Side-chain replacements in a minibinder directed at a Spirosoma endophyticum phasin

The binder covered a helical surface of the phasin protein from Spirosoma endophyticum, where a largely nonpolar patch of valine, isoleucine, alanine and leucine lay alongside polar and charged side chains. All structures and binding outcomes described here were computed and would have to be confirmed by experiment.

Target sequence: MDTTLNSIHMKNVRVGNHPFMDQSLIAKINSANVALQQLQPINGPTALIVSYVQIKTFCLDLLQANPDNPSFIQAFDMLNEANWKIASPMLDFYESKRVKSYQEAFSQLKATTQAAVTVLTQ

Starting binder, 64 residues: MLAELFSRYDDLLYLRSKGKVSDEEVDKVYNEIRKVLKEEYGMDDEEIKKLVYEYLRIVKKVYQ

Backbone model:
């Protein structure tokens, strides 16, 4: 009973209002994505990785605030999978001077991030 | 700017793992990163910790 009441109390903020924190997080995600989409391979892999992780962090915040939202689950899963499928290999390609593979992974990470951001907004 | 700070952070973490720089030197750069993320990106400390952790997972610097 007491645990249930605490859970209900914590949830009243989300039910009683449109989620103001969700809109603020979505605005931060959109702003960060605009910056990410301007990056080019010449900017280096660190700039893209930092920007991508920034967006992923905000998406995790959204998911934690709305754990049952299917769009947020899907967007975060896309970004989480991109870590080992794209971002980490991109850095390896760069360090091993595999320029074409680096450029392709760079583009793929940008595209995957854009797709995840699109999923957040349906 | 932010990318340059993360590159310095990477370098210092590597040097610390070799015993060549102190925790204080690493903390200095971390605090510069923290300041930029707070002031320019509106991140709180929990968000910053998540970001840095996920960054380090990608660059394979966590607990080397």
């Amino acid at each position: 009973m007491d645990t249930t009441l605490n859970s209900i109390h914590m949830k009243n903020v989300r039910v009683g209002n449109h989620p103001f924190m969700d809109q603020s997080l979505i605005a931060k995600i959109n702003s960060a994505n605009v910056a990410l989409q301007q990056l080019q391979p010449i900017n280096g892999p660190t700039a893209l990785i930092v920007s991508y992780v920034q967006i992923k962090t905000f998406c995790l915040d959204l998911l934690q605030a709305n754990p049952d939202n299917p769009s947020f689950i899907q967007a975060f899963d896309m970004l989480n999978e991109a870590n080992w499928k794209i971002a980490s290999p991109m850095l390896d390609f760069y360090e091993s001077k595999r320029v074409k593979s680096y450029q392709e992974a760079f583009s793929q990470l940008k595209a995957t991030t854009q797709a995840a951001v699109t999923v957040l907004t349906q | 700017m932010l990318a340059e700070l993360f590159s310095r952070y990477d370098d210092l973490l590597y040097l610390r793992s070799k015993g060549k720089v102190s925790d204080e030197e690493v903390d200095k750069v971390y605090n510069e990163i923290r300041k930029v993320l707070k002031e320019e990106y509106g991140m709180d400390d929990e968000e910053i910790k998540k970001l840095v952790y996920e960054y380090l997972r990608i660059v394979k610097k966590v607990y080397q």

In the starting model, binder helix 1 rested on target Ala47 and Val50, while helix 2 and the following loop reached target Lys28, Gln54, Thr57 and Phe58. Helix 3 supplied most of the interface, including salt bridges to target Lys56, Asp61 and Asp92. Each step was made from, and compared with, the best design up to that point, called the working design.

Step 1. A3L was predicted to destabilize the complex. Binder Ala3, in helix 1, had rested against target Ala47, whereas the leucine variant could not be placed reliably. The site may have lacked room for a larger side chain.

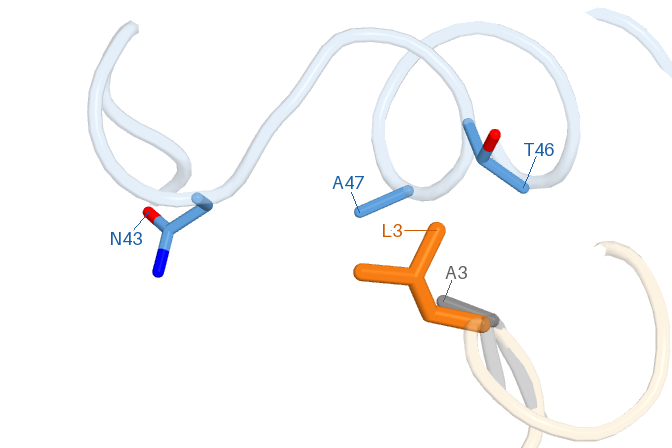
A3L laid onto the earlier pose, with the old side chain gray, the new one orange, and target Asn43, Thr46 and Ala47 blue. Here and below, any dashes link polar atoms that lie close in one sampled model; the text goes by what most predictions agree on, which may be fewer bonds.

Step 2. The A3G variant was predicted to bind about as strongly as the working design. Glycine only grazed target Thr46 and Ala47, suggesting that the alanine methyl group contributed little. Alanine was retained.

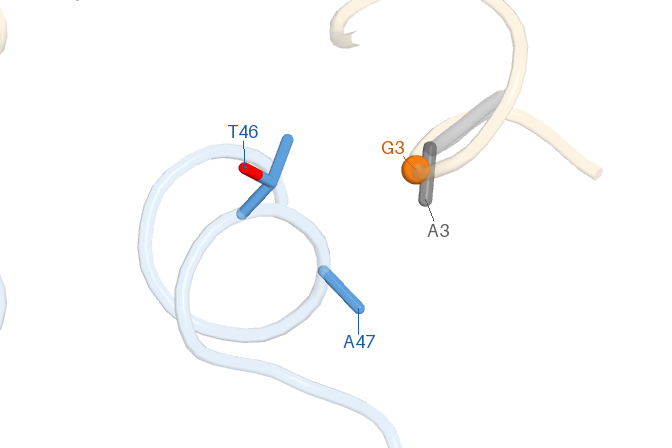
A3G beside target Thr46 and Ala47.

Step 3. On this prediction, K50R/Y55F/I58E/K60D would make binding far weaker. In binder helix 3, Lys50 and Lys60 had paired with target Asp61 and Asp92, Tyr55 had covered target Thr46, Ile49 and Val50, and Ile58 had nestled among target Ile49, Tyr52, Asn83 and Ala87. No dependable pose emerged. A carboxylate in the largely nonpolar site and another near target Asp92 were plausible liabilities, although neither was tested alone.

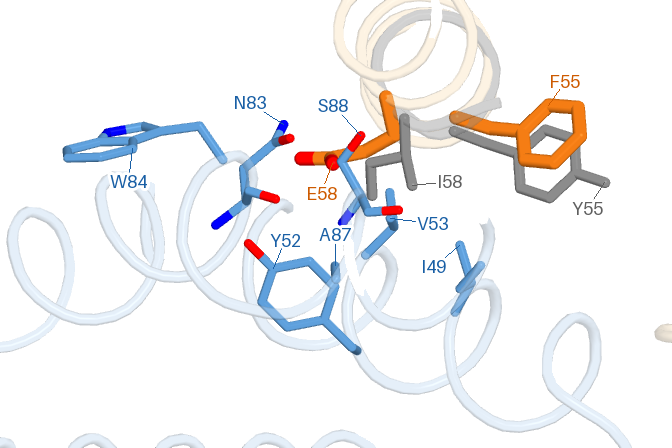
I58E and Y55F laid onto the earlier pose, near target Ile49, Tyr52, Asn83 and Ala87.

Step 4. L51M greatly boosted predicted affinity and entered the working design. Binder Leu51, in helix 3, had touched target Val53 and Gln54; methionine kept both and also reached Val50. Its longer, unbranched side chain probably followed the target helix more closely. Elsewhere, binder Ala3 gained contact with target Thr46.

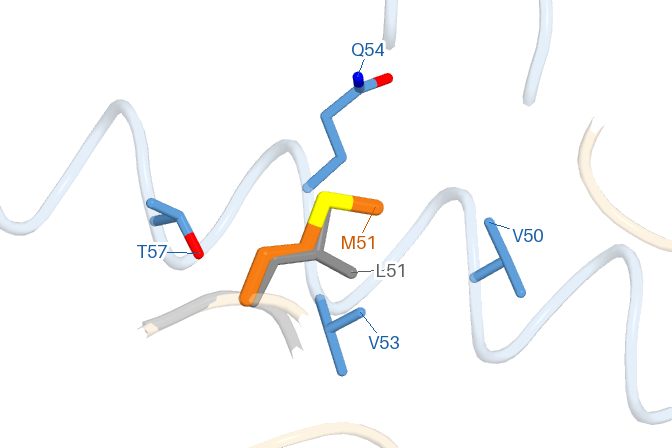
L51M with target Val50, Val53, Gln54 and Thr57.

Step 5. When S7Q/G42D/E54K/I58E was introduced, the computed verdict was severe impairment. Binder Ser7 had only brushed target Thr46, but the backbone of loop residue Gly42 had hydrogen-bonded to target Lys28. Binder Glu54 had lain against target Val53, with a salt bridge to Lys56 and a hydrogen bond to Asn83. The variant had no reliable placement. Charge reversal beside target Lys56, or the loss of nonpolar packing by binder Ile58, may have contributed.

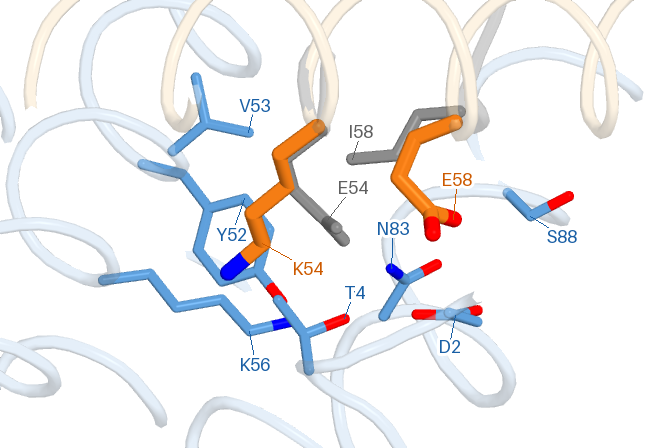
I58E and E54K laid onto the earlier pose, near target Tyr52, Val53, Lys56 and Asn83.

Step 6. The predicted effect of K50R/M51L/E54K/I58E on binding was strongly detrimental. This helix 3 set undid the methionine gain and repeated the charge changes at binder positions 54 and 58, leaving the pose uncertain. Every set containing I58E had fared badly, which cast suspicion on that replacement without isolating it.

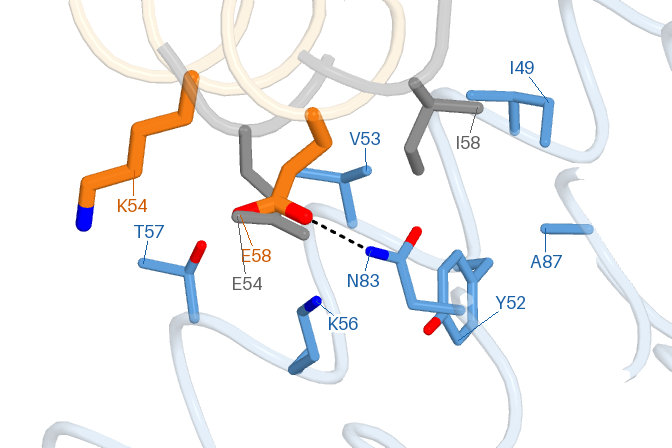
I58E and E54K with target Ile49, Tyr52, Lys56 and Ala87.

Step 7. S7E/K50N/Y53F/I58V was predicted to stabilize the complex, and the whole set was carried forward. In helix 1, binder Glu7 settled against target Thr46, which serine had scarcely reached. In helix 3, Asn50 gave up the salt bridge to target Asp61 and only skimmed Thr57 and Leu60, while binder position 53 made no persistent contact before or after. Binder Val58 lost target Tyr52 and Asn83, kept Ile49 and Ala87, and added a backbone hydrogen bond to Ser88. Credit could not be apportioned, but the salt bridge was evidently dispensable in this combination.

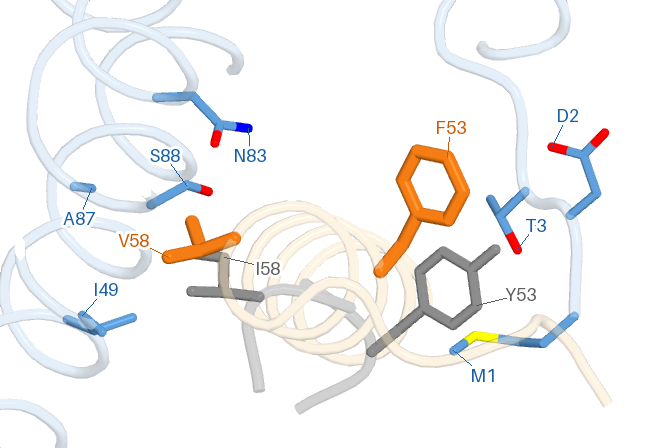
I58V and Y53F, with target residues including Ile49, Asn83, Ala87 and Ser88.

Step 8. The A3L/F6Y/E46D/Y55H variant was predicted to bind far less strongly than the working design. Binder Phe6 and Tyr55 had both leaned on target Val50, whereas binder Glu46 had no lasting partner. No credible pose was found. More polar rings may have suited this nonpolar patch poorly, but the set also included A3L, already unfavorable alone.

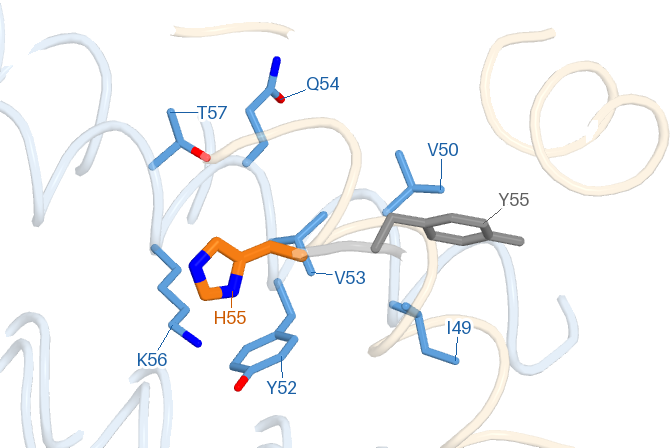
Y55H laid onto the earlier pose, near target Ile49, Val50 and Val53.

Step 9. On this prediction, E46V would leave binding about the same. Neither glutamate nor valine at this helix 3 position engaged the target steadily, consistent with the indifference to charge and shape. Glutamate was kept.

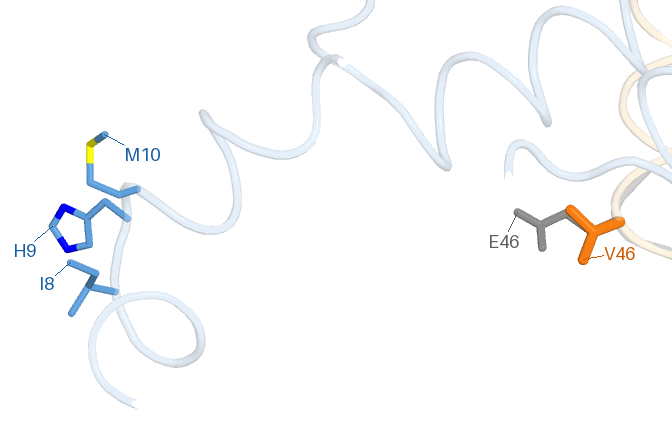
E46V with target Ile8, His9 and Met10.

Step 10. E54Q largely spared predicted affinity but was not adopted. Binder Gln54 stayed against target Val53 and exchanged the salt bridge to Lys56 for a hydrogen bond and packing, while binder Met43 lost contact with target Gln54. A neutral polar partner for the lysine appeared sufficient.

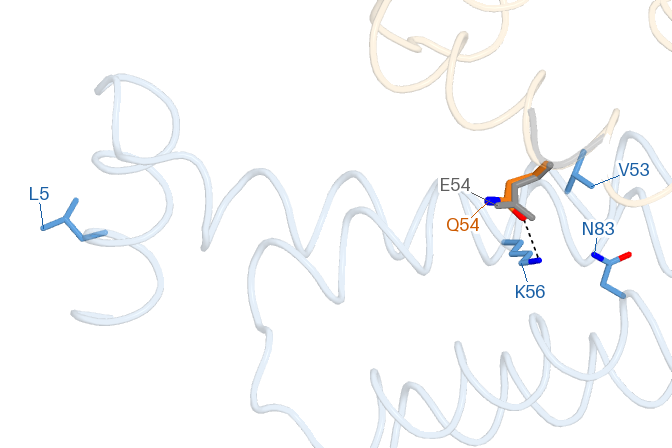
E54Q with target Val53, Lys56 and Asn83.

Step 11. When K60R was introduced, the computed verdict was improvement, and arginine joined the working design. Binder Lys60, late in helix 3, had formed a salt bridge with target Asp92, yet arginine held no steady contact. Instead, binder Lys61 packed and paired with Asp92, and binder Tyr63 met target Trp84. The benefit therefore seemed indirect, perhaps arising from a rearranged C-terminal tail.

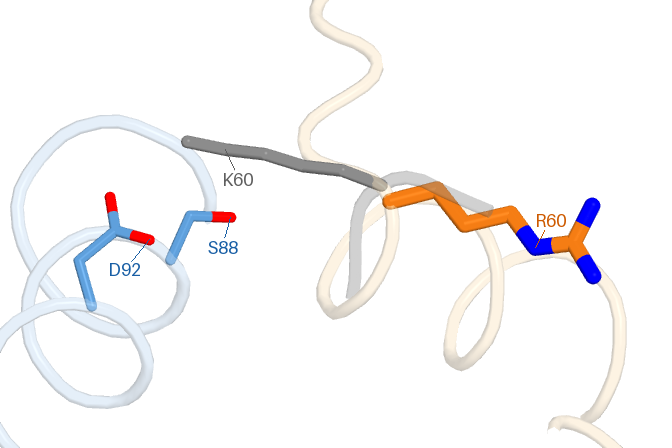
K60R with target Ser88 and Asp92.

Step 12. The modelled effect of Y41F on binding was strongly detrimental. Binder Tyr41, in helix 2, had lain against target Gln54 and made a backbone hydrogen bond to Lys28; phenylalanine kept neither. The pose shifted, separating binder Met43, Glu47 and Glu54 from target Gln54, Thr57 and Val53, respectively. The hydroxyl group appeared important, although the contacts did not reveal why.

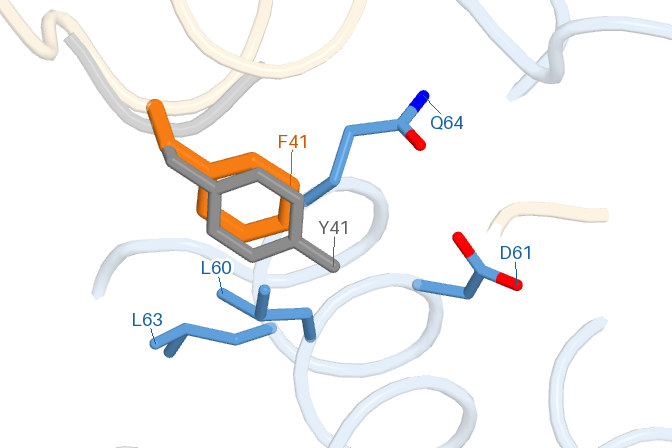
Y41F, with the old binder laid onto the new pose, and target Leu60, Asp61, Leu63 and Gln64.

Step 13. A3K was predicted to destabilize the complex severely. Alanine had fitted against target Thr46 and Ala47, but the lysine variant could not be positioned with confidence. As with leucine, crowding was a likely cause, possibly compounded by charge.

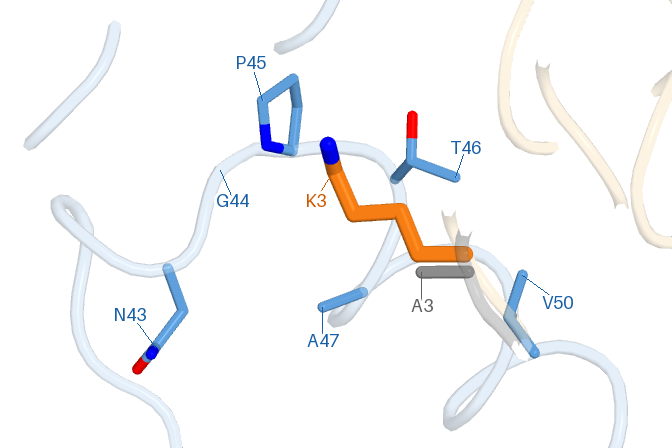
A3K laid onto the earlier pose, near target Pro45, Thr46, Ala47 and Val50.

Step 14. The A3W variant was expected to bind far more weakly than the working design. With a bulky indole replacing the methyl group that faced target Thr46 and Ala47, no trustworthy pose remained. The tolerance of glycine, set against the losses with leucine, lysine and tryptophan, pointed to a size limit.

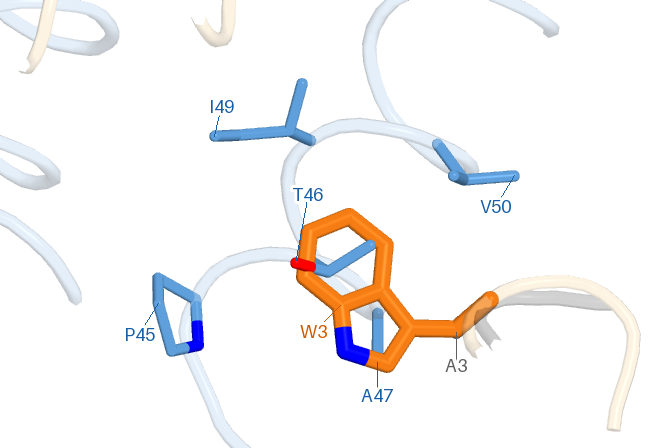
A3W laid onto the earlier pose, near target Thr46, Ala47, Ile49 and Val50.

Step 15. On this prediction, N31D/M43D/N50K/M51Y would make binding far weaker. Binder Asn31, in helix 2, and Asn50 had made little or no contact. By contrast, loop residue Met43 had covered target Gln54 and Phe58, and binder Met51 had spanned target Val50, Val53 and Gln54. The variant's pose was unresolved. Exchanging flexible nonpolar chains for a carboxylate and a rigid ring could have spoiled this packing, but the effects were not separated.

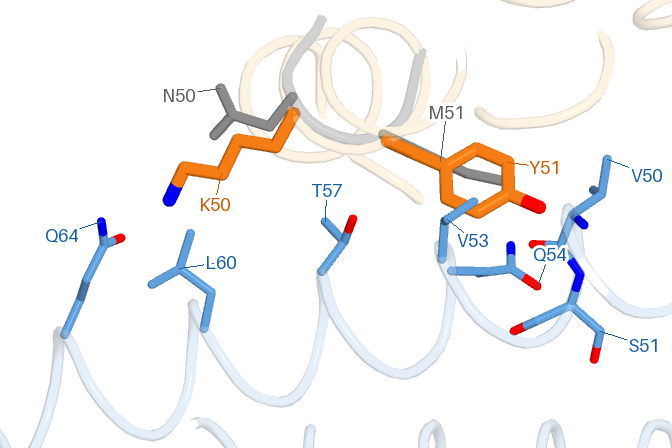
M51Y and N50K laid onto the earlier pose, near target Val50, Val53, Gln54, Thr57 and Leu60.

Step 16. E47H severely compromised predicted affinity. Binder Glu47, in helix 3, had contacted target Thr57 and Asp61 despite sharing the aspartate's charge. Histidine touched and hydrogen-bonded to Asp61 but lost Thr57, and binder Lys61 no longer packed against target Asp92. These changes did not readily explain so large a loss, but relieving an apparent repulsion had not helped.

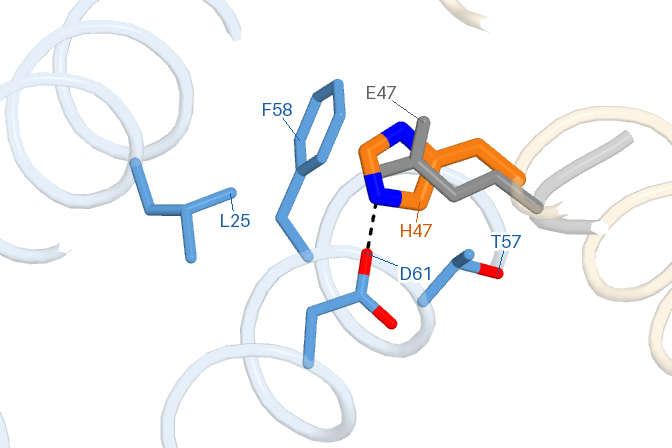
E47H with target Leu25, Thr57, Phe58 and Asp61.

Step 17. When M51L was introduced alone, the computed verdict was severe impairment. Leucine retained target Val53 and Gln54 but no longer reached Val50, and binder Met43 moved from target Gln54 to Thr57. This reversal of step 4 supported the inference that methionine's reach mattered.

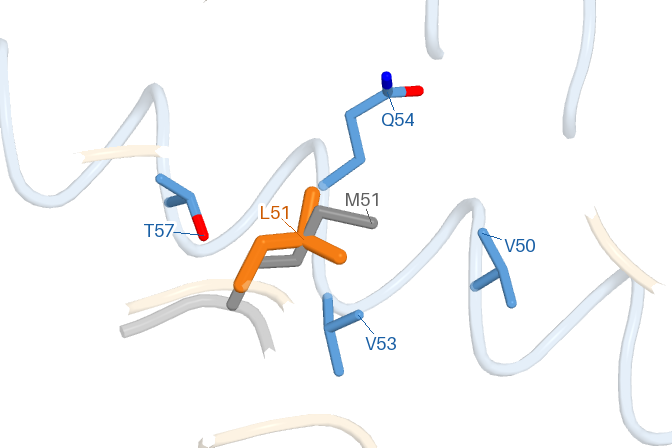
M51L with target Val50, Val53, Gln54 and Thr57.

Step 18. The predicted effect of V59A on binding was strongly detrimental. Binder Val59, in helix 3, had pressed against target Leu91, which alanine hardly reached. The pose shifted, binder Met43 lost target Gln54, and binder Lys61 lost a salt bridge to target Glu95. The valine's nonpolar contact may have anchored this end of the helix.

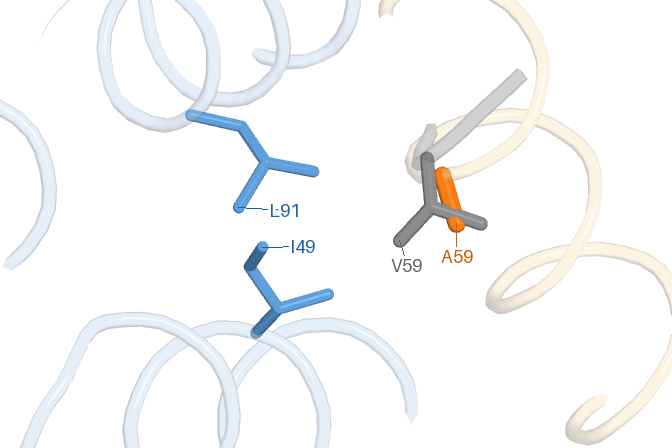
V59A with target Ile49 and Leu91.

The best design overall was that of step 11, carrying S7E/K50N/L51M/Y53F/I58V/K60R. It was predicted to bind far better than the starting binder, and its interface was modelled with confidence.

Final sequence: MLAELFERYDDLLYLRSKGKVSDEEVDKVYNEIRKVLKEEYGMDDEEIKNMVFEYLRVVRKVYQ

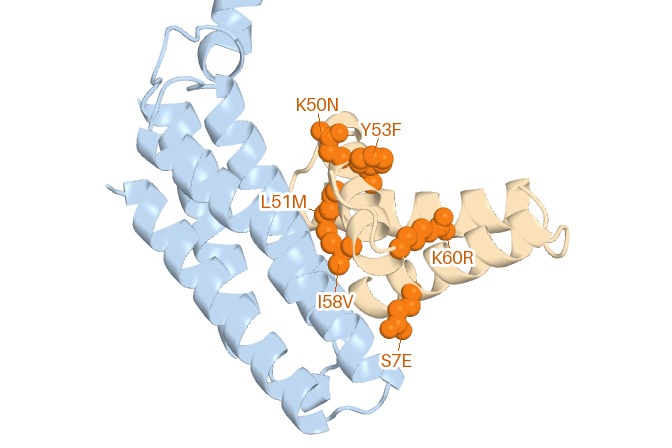
The final complex, with the target pale blue, the binder pale orange, and side chains that differ from the start as orange spheres.

The predictions favored close nonpolar coverage of target Ile49, Val50, Val53, Ala87 and Leu91. In the binder, the clearest preferences were for flexible methionine over leucine at position 51 and for valine over alanine at 59, with Leu2, Phe6, Tyr55 and Val58 completing the packing. Around this patch, they favored binder Tyr41 with its hydroxyl, Glu47 despite the nearby target Asp61, and Arg60, whose introduction accompanied new tail contacts with target Asp92 and Trp84. Binder position 54 accepted glutamate or glutamine opposite target Lys56, and position 3 accepted alanine or glycine. The predictions argued against larger side chains at position 3 and, less certainly because these were tested only in combination, against acidic residues at binder positions 43, 58 and 60 or lysine at 54.